The binder covers a mostly helical surface of the ribonuclease VapC from Verrucomicrobiota, where leucines and a tryptophan lie among polar side chains and neighbouring loops. It is a 63-residue minibinder whose first helix makes most of the contacts, with a second helix alongside. The structures and binding outcomes here are all predictions, with no experimental measurement behind them.

Target: MILDTNALSALCAHDAAILQQLRRPETAQPWLCFVCLGEYRNGLLNSTRSEQPLATLEQLCSAWGTLHSDDVTVTHYAEIAHQLRVSGRPIPTNDIWIAALARQHAMPILSRDRHFDFVEGIRRLEW

Starting binder: MMSIEEQYHLVLILSYLSVALNDLEEMMKEGNDSDIVKELYEIIKKTYKELKEIQKEEKELYQ

Co-folded model of the target and the binder:
């Protein structure tokens, strides 16, 4: 399953609800992606207390790995962006990249963002 | 094989150890480098390296 930025932030904050999701034995192996890393690191740039969150992020990347874009990702992005535009259901550009990775790798997205429900060919897991 | 929750707690342990190693390095750079401080640094550094190898081996089982 791919984490969105809010799920990553909840993990770094020891959120009880996301930890409960990780305890379920059927939980798919977690993955980070370049989008959520970029957004989370950007959020830390305004913080004077970033040493521990950055250390946690580095260890998460070592444990679970990070999905990056490639030419297949770009094809999914274009198809999703087109589908959302013609259906009149725009979502933030960064969410389109996360959805493209999810569709490319046939992985659900762990997210509370219902915007992902507008994307054909992906599944969202709540936490 | 580690559960996902166990993998997460190992992440937290490793992150705390990495910050502790940085703090000990800063202490020693400032001249607070007694034999006890140096020994503590080496013990924690060895533990950190061993846990990183365990994490790497577990990652290979899931990916």
């Amino acid at each position: 399953m791919i984490l969105d930025t809010n799920a990553l932030s909840a993990l770094c904050a020891h959120d009880a609800a996301i930890l409960q999701q990780l305890r379920r034995p059927e939980t798919a192996q977690p993955w980070l992606c370049f989008v959520c890393l970029g957004e989370y690191r950007n959020g830390l740039l305004n913080s004077t207390r970033s040493e521990q969150p950055l250390a946690t992020l580095e260890q998460l990347c070592s444990a679970w790995g990070t999905l990056h874009s490639d030419d297949v990702t770009v094809t999914h992005y274009a198809e999703i962006a087109h589908q959302l535009r013609v259906s009149g259901r725009p979502i933030p550009t960064n969410d389109i990249w996360i959805a493209a990775l999810a569709r490319q790798h046939a992985m659900p997205i762990l997210s509370r963002d219902r915007h992902f429900d507008f994307v054909e060919g992906i599944r969202r897991l709540e936490w | 094989m580690m559960s996902i929750e166990e993998q997460y707690h190992l992440v937290l342990i490793l992150s705390y150890l990495s910050v502790a190693l940085n703090d000990l390095e800063e202490m020693m750079k400032e001249g607070n480098d007694s034999d006890i401080v140096k020994e503590l640094y080496e013990i924690i550094k060895k533990t950190y390296k061993e846990l990183k190898e365990i994490q790497k081996e577990e990652k290979e089982l899931y990916q």

Each candidate adds mutations to the reference, the best design so far, which at first is the starting binder.

## Candidate 1: positions 16 and 22

The binder takes Tyr16→Asn and Asn22→Lys. Tyr16 lies against the target's Gln52, while Asn22 only grazes its Glu51. Predicted binding is essentially unchanged, so the reference stays. Asn16 hydrogen-bonds to Gln52, perhaps making up for the ring, and Lys22 forms no salt bridge with Glu51.

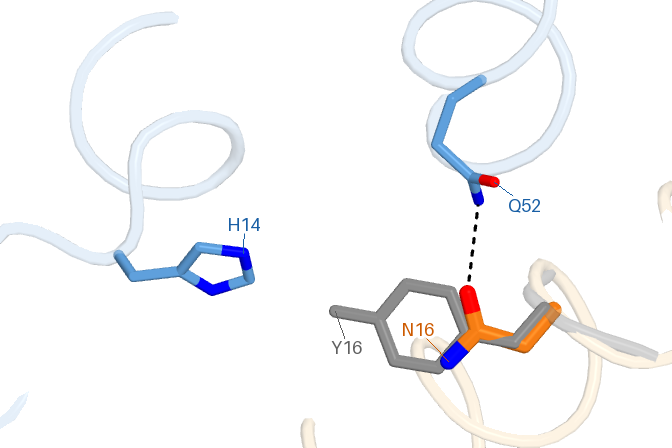
Tyr16→Asn near the target's His14 and Gln52, with the old side chain gray, the new one orange and target residues blue. Here and below, any dashes link polar atoms that lie close in one sampled model; the description keeps to bonds found in a majority of the models.

## Candidate 2: positions 5 and 11

Glu5→Leu removes a salt bridge to the target's Arg23, and Val11→Ile enlarges a side chain resting on its Gln59 and Leu60. Predicted binding is improved, and this becomes the reference. Leu5 still lies along Arg23, whose aliphatic stem can suit a nonpolar partner, and Ile11 additionally reaches the target's Ala63 and Trp64. Either mutation could be responsible.

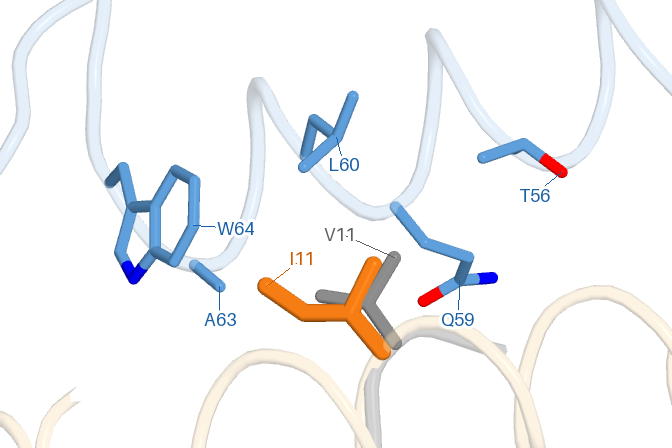
Val11→Ile with the target's Gln59, Leu60, Ala63 and Trp64.

## Candidate 3: positions 5 and 8

Here the mutations are Leu5→Arg and Tyr8→Phe. Leu5 touches the target's Arg23; Tyr8 sits among its Leu11, Leu19, Leu22 and Trp64 and hydrogen-bonds to the Leu11 backbone. The pair reduces predicted binding. Arg5 brings a positive charge close to Arg23, a plausible source of repulsion. Phe8 stays in the nonpolar patch but loses the hydrogen bond.

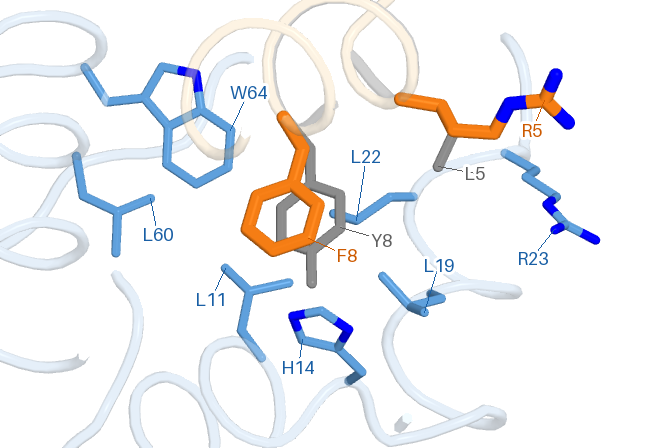
Leu5→Arg and Tyr8→Phe with the target's Leu11, Leu19, Arg23 and Trp64.

## Candidate 4: positions 15 and 55

Ser15→Tyr comes with Gln55→Asn. Ser15 hydrogen-bonds to the target's Gln52 and Thr56 and touches its Ala55 and Gln59, while Gln55 meets its Ala63. Predicted binding is sharply reduced, and no reliable binding mode emerges. I suspect that a tyrosine cannot fit where serine sits so closely, though Asn55 may contribute.

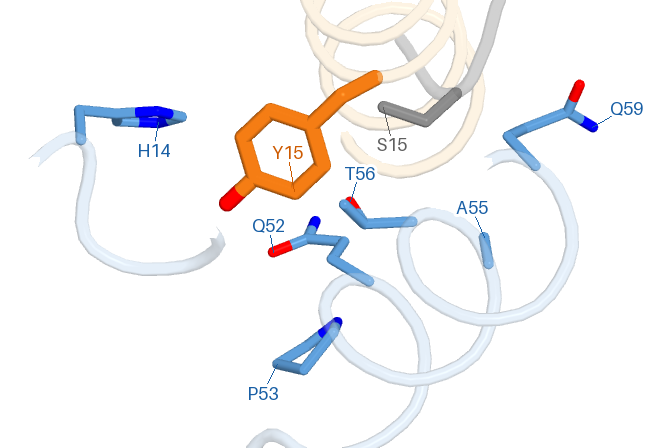
Ser15→Tyr near the target's Gln52, Ala55, Thr56 and Gln59.

## Candidate 5: positions 18 and 59

Ser18→Leu replaces a residue that just brushes the target's Gln59, and Lys59→Tyr replaces one hydrogen-bonded to the backbone of its Ser62. The result is greatly reduced predicted binding. The binder adopts a different pose, with Leu18 on the target's Gln29 and Tyr59 against its Gln20, Arg23, Arg24 and Pro25. The added bulk or the lost hydrogen bond may disfavor the original arrangement.

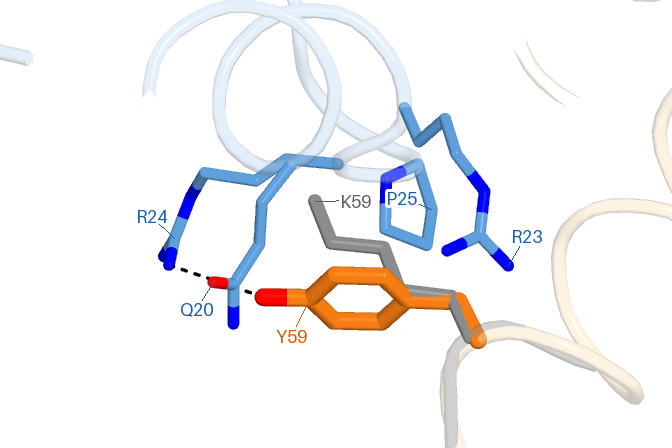
Lys59→Tyr by the target's Gln20, Arg23, Arg24 and Pro25, with the earlier binder superposed on this candidate's pose.

## Candidate 6: positions 4 and 19

Next come Ile4→Trp and Val19→His. Ile4 nestles against the target's Leu22, Thr27, Gln29 and Pro30, and Val19 against its Glu51 and Gln52. Predicted binding is heavily reduced, leaving the binder's placement uncertain. Both mutations put rings where compact aliphatic groups sat, so crowding at either site is plausible.

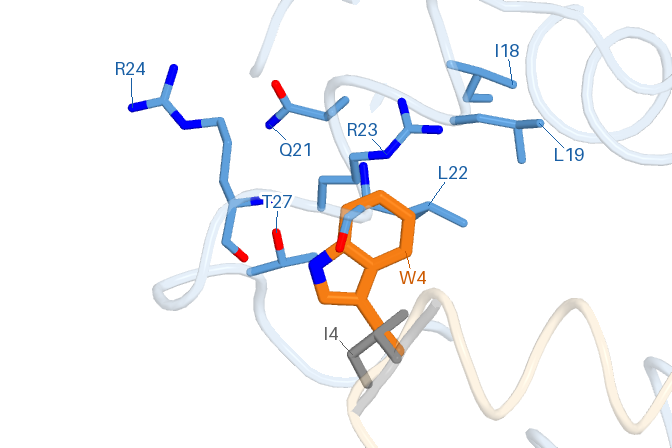
Ile4→Trp, laid onto the reference's pose, near the target's Leu22, Arg23 and Thr27.

## Candidate 7: positions 5 and 11

Leu5→Gln alters the partner of the target's Arg23, and Ile11→Leu reshapes the side chain on its Gln59, Leu60, Ala63 and Trp64. There is a large reduction in predicted binding. Both new residues keep the same partners, so the contacts do little to explain it. Greater polarity at 5 or different branching at 11 might matter.

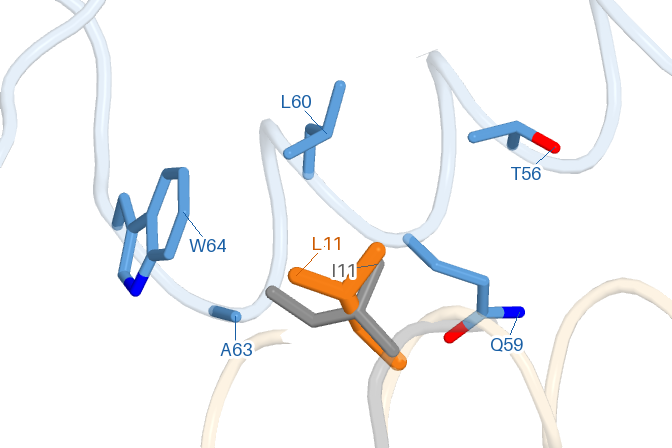
Ile11→Leu with the target's Gln59, Leu60, Ala63 and Trp64.

## Candidate 8: positions 8 and 52

This candidate pairs Tyr8→Glu with Lys52→Ala. Tyr8 occupies the target's leucine and tryptophan patch, and Lys52 hydrogen-bonds to its Gln59 and Ser62. Predicted binding is severely reduced, without a dependable pose. Burying a carboxylate among leucines is probably costly, and alanine cannot supply the lysine's hydrogen bonds.

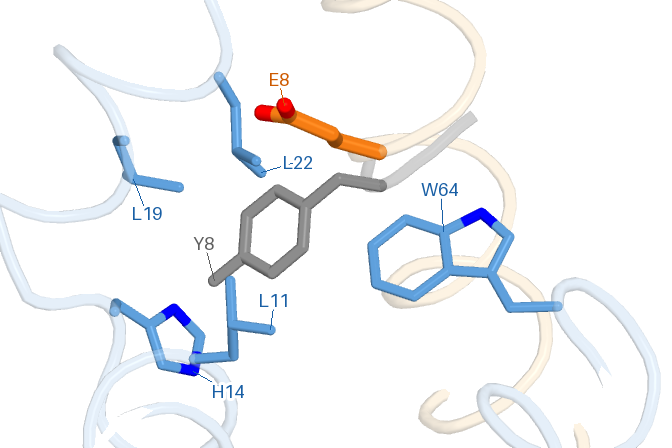
Tyr8→Glu, laid onto the reference's pose, among the target's Leu11, Leu19, Leu22 and Trp64.

## Candidate 9: positions 19 and 59

Val19→Ile extends the residue on the target's Glu51 and Gln52, while Lys59→Arg changes the donor to its Ser62 backbone. Together they leave predicted binding reduced. Ile19 adds a contact with the target's Ala55 and Arg59 keeps the hydrogen bond, so the contacts offer no clear cause.

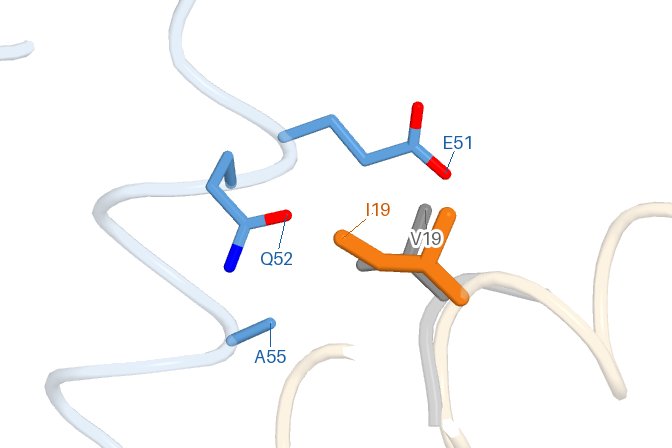
Val19→Ile with the target's Glu51, Gln52 and Ala55.

## Candidate 10: positions 52 and 59

The second helix receives Lys52→Arg and Lys59→Glu. Lys52 bonds to the target's Gln59 and Ser62, and Lys59 to the Ser62 backbone. Predicted binding is reduced. Arg52 retains only the bond to Ser62, and Glu59, a poor partner for a backbone carbonyl, hardly reaches the target. The thinner hydrogen-bond network is a likely reason.

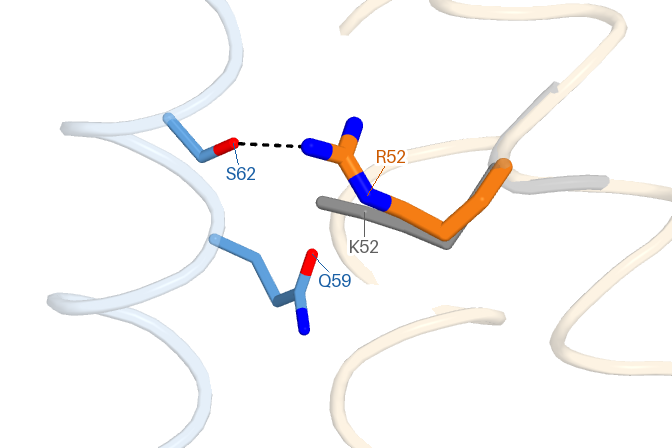
Lys52→Arg with the target's Gln59 and Ser62.

## Candidate 11: positions 11 and 62

Ile11→Ala trims the side chain on the target's Gln59, Leu60, Ala63 and Trp64, and Tyr62→Arg replaces one with no steady target contact. Predicted binding comes out improved, giving a new reference. Ala11 touches only Gln59 and Leu60, while Arg62 lies on the target's Gln29 and hydrogen-bonds to its Ala63 backbone. That bond may help, though its effect is not isolated. Bulk at 11 appears dispensable.

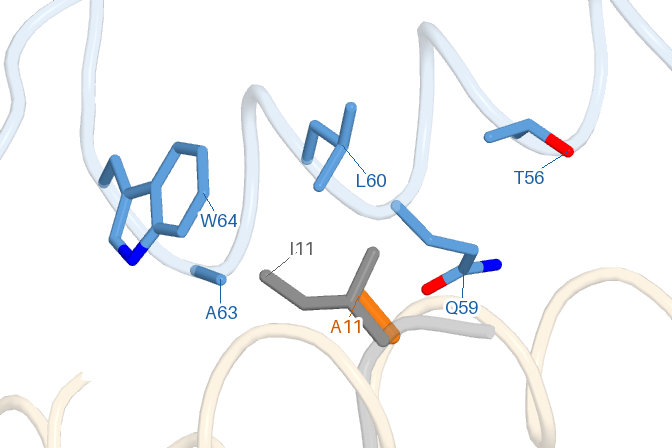
Ile11→Ala with the target's Gln59, Leu60, Ala63 and Trp64.

## Candidate 12: positions 4 and 8

Ile4→Val shortens the residue on the target's Leu22, Thr27 and Pro30. Tyr8→Phe removes a hydroxyl that now bonds to both its Leu11 backbone and His14. Predicted binding holds about level, and the reference is kept. Val4 retains its partners, and Phe8 loses the hydrogen bonds but gains the target's Leu60. The ring seems to matter more than the hydroxyl, which points toward Arg5 as the trouble in candidate 3.

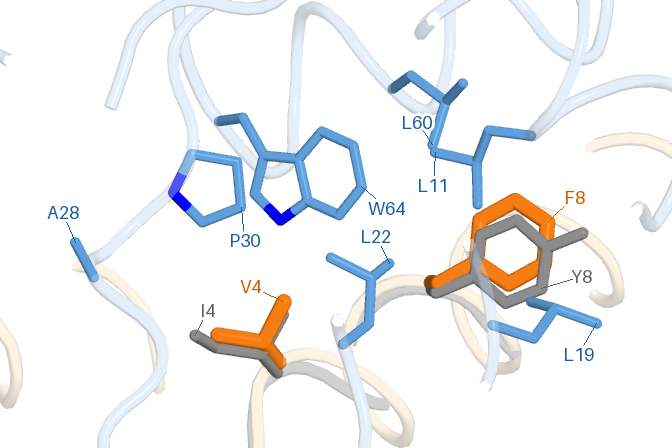
Ile4→Val and Tyr8→Phe with the target's Leu11, Leu22, Pro30, Leu60 and Trp64.

## Candidate 13: positions 12 and 16

Leu12→Lys is combined with Tyr16→Asn; the old residues rest on the target's His14 and Gln52, respectively. For this pair, predicted binding is reduced. Asn16 again bonds to Gln52, but Lys12 leaves His14 and only skims the target's Cys12 and Thr56. Since Asn16 was tolerated in candidate 1, losing the leucine is the likelier cause.

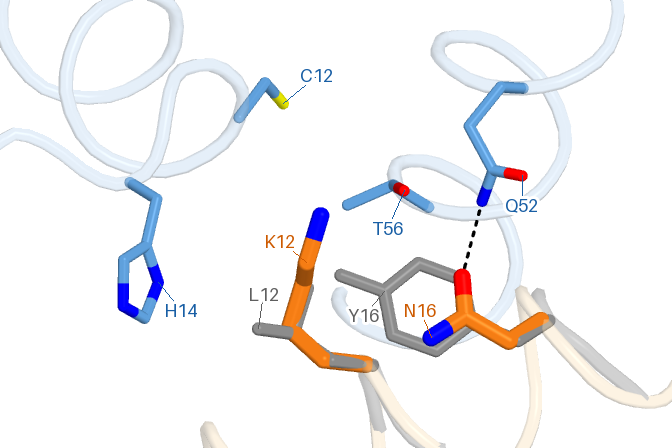
Leu12→Lys and Tyr16→Asn near the target's Cys12, His14, Gln52 and Thr56.

## Candidate 14: positions 16 and 28

Tyr16→Gly removes the ring lying on the target's Gln52, and Met28→Ile changes a residue with no steady target contact. The pair improves predicted binding and becomes the reference. Gly16 scarcely touches Gln52, and Ile28 also stays off the target. The contacts do not explain the gain, particularly as glycine usually destabilizes helices.

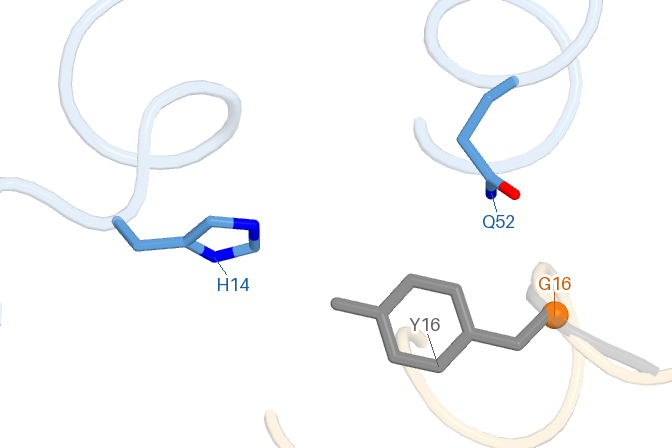
Tyr16→Gly near the target's His14 and Gln52.

## Candidate 15: positions 11 and 14

The binder takes Ala11→Arg and Leu14→Asn. Both old residues touch the target's Gln59, and Ala11 also meets its Leu60. Predicted binding is strongly reduced, and no pose can be trusted. A long charged side chain probably fits poorly against Leu60, and asparagine gives up the nonpolar surface beside it.

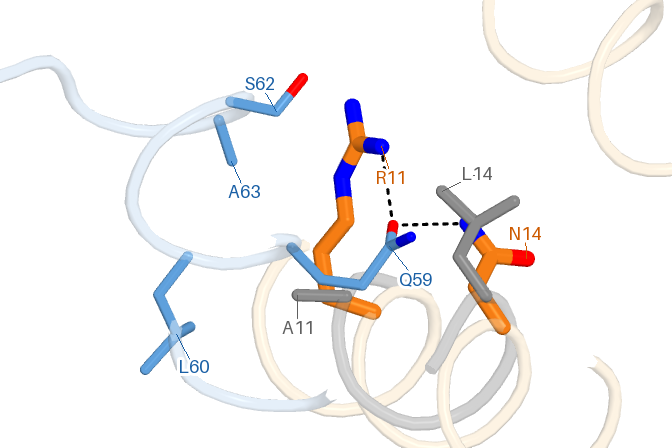
Ala11→Arg and Leu14→Asn near the target's Gln59, Leu60, Ser62 and Ala63.

## Candidate 16: positions 15 and 18

Ser15→Asn changes the residue bonded to the target's Gln52 and Thr56, and Ser18→Met enlarges one that grazes its Ala55. Predicted binding is reduced by a wide margin. Asn15 keeps the bond to Thr56 but loses Gln52, Met18 makes only glancing contact, and the binder's Val19 comes away from the target's Glu51 and Gln52. The larger side chains may prop this end of the helix off the surface.

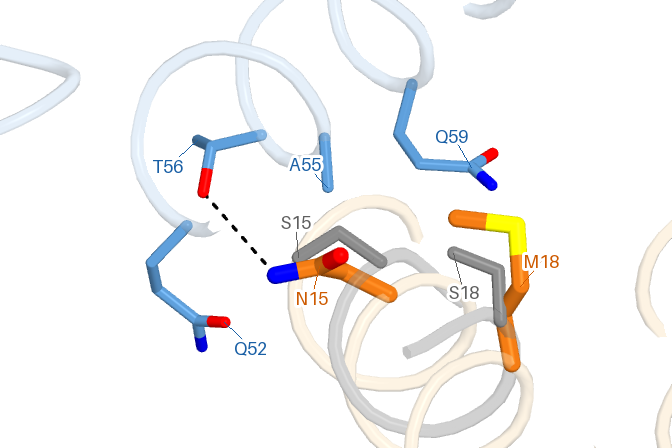
Ser15→Asn and Ser18→Met with the target's Gln52, Ala55, Thr56 and Gln59.

## The resulting design

Candidate 14 is the best overall, with a confidently modelled interface and predicted binding greatly improved over the start. It carries Glu5→Leu, Val11→Ala, Tyr16→Gly, Met28→Ile and Tyr62→Arg.

Final binder: MMSILEQYHLALILSGLSVALNDLEEMIKEGNDSDIVKELYEIIKKTYKELKEIQKEEKELRQ

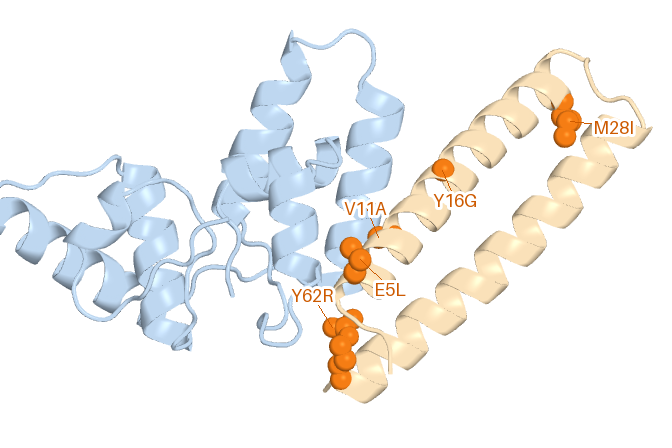
The final complex, with the target pale blue, the binder pale orange and side chains that differ from the start as orange spheres.

## What this target wants

Because mutations came in pairs, preferences at single positions remain inferences. On the binder's first helix, the predictions favor an aromatic ring at 8, tyrosine or phenylalanine, against the target's Leu11, Leu19 and Trp64. Around it they favor aliphatic residues: isoleucine or valine at 4, leucine at 5, 12 and 14, and valine at 19. Alanine suffices at 11, and isoleucine also appears in an improved design. Serine suits 15, bonding to the target's Gln52 and Thr56, while 16 needs no large side chain.

On the second helix, they favor hydrogen-bond donors facing the target's Gln59, Ser62 and Ala63: lysine at 52 and 59, and arginine at 62. The binder's Gln7 and Tyr48 also hydrogen-bond to the target, but are never varied.

The changes to avoid, judging by predicted binding, are charge at binder positions 8, 11 or 12, a positive residue at 5 facing the target's Arg23, and added bulk at 4, 15, 18 or 19.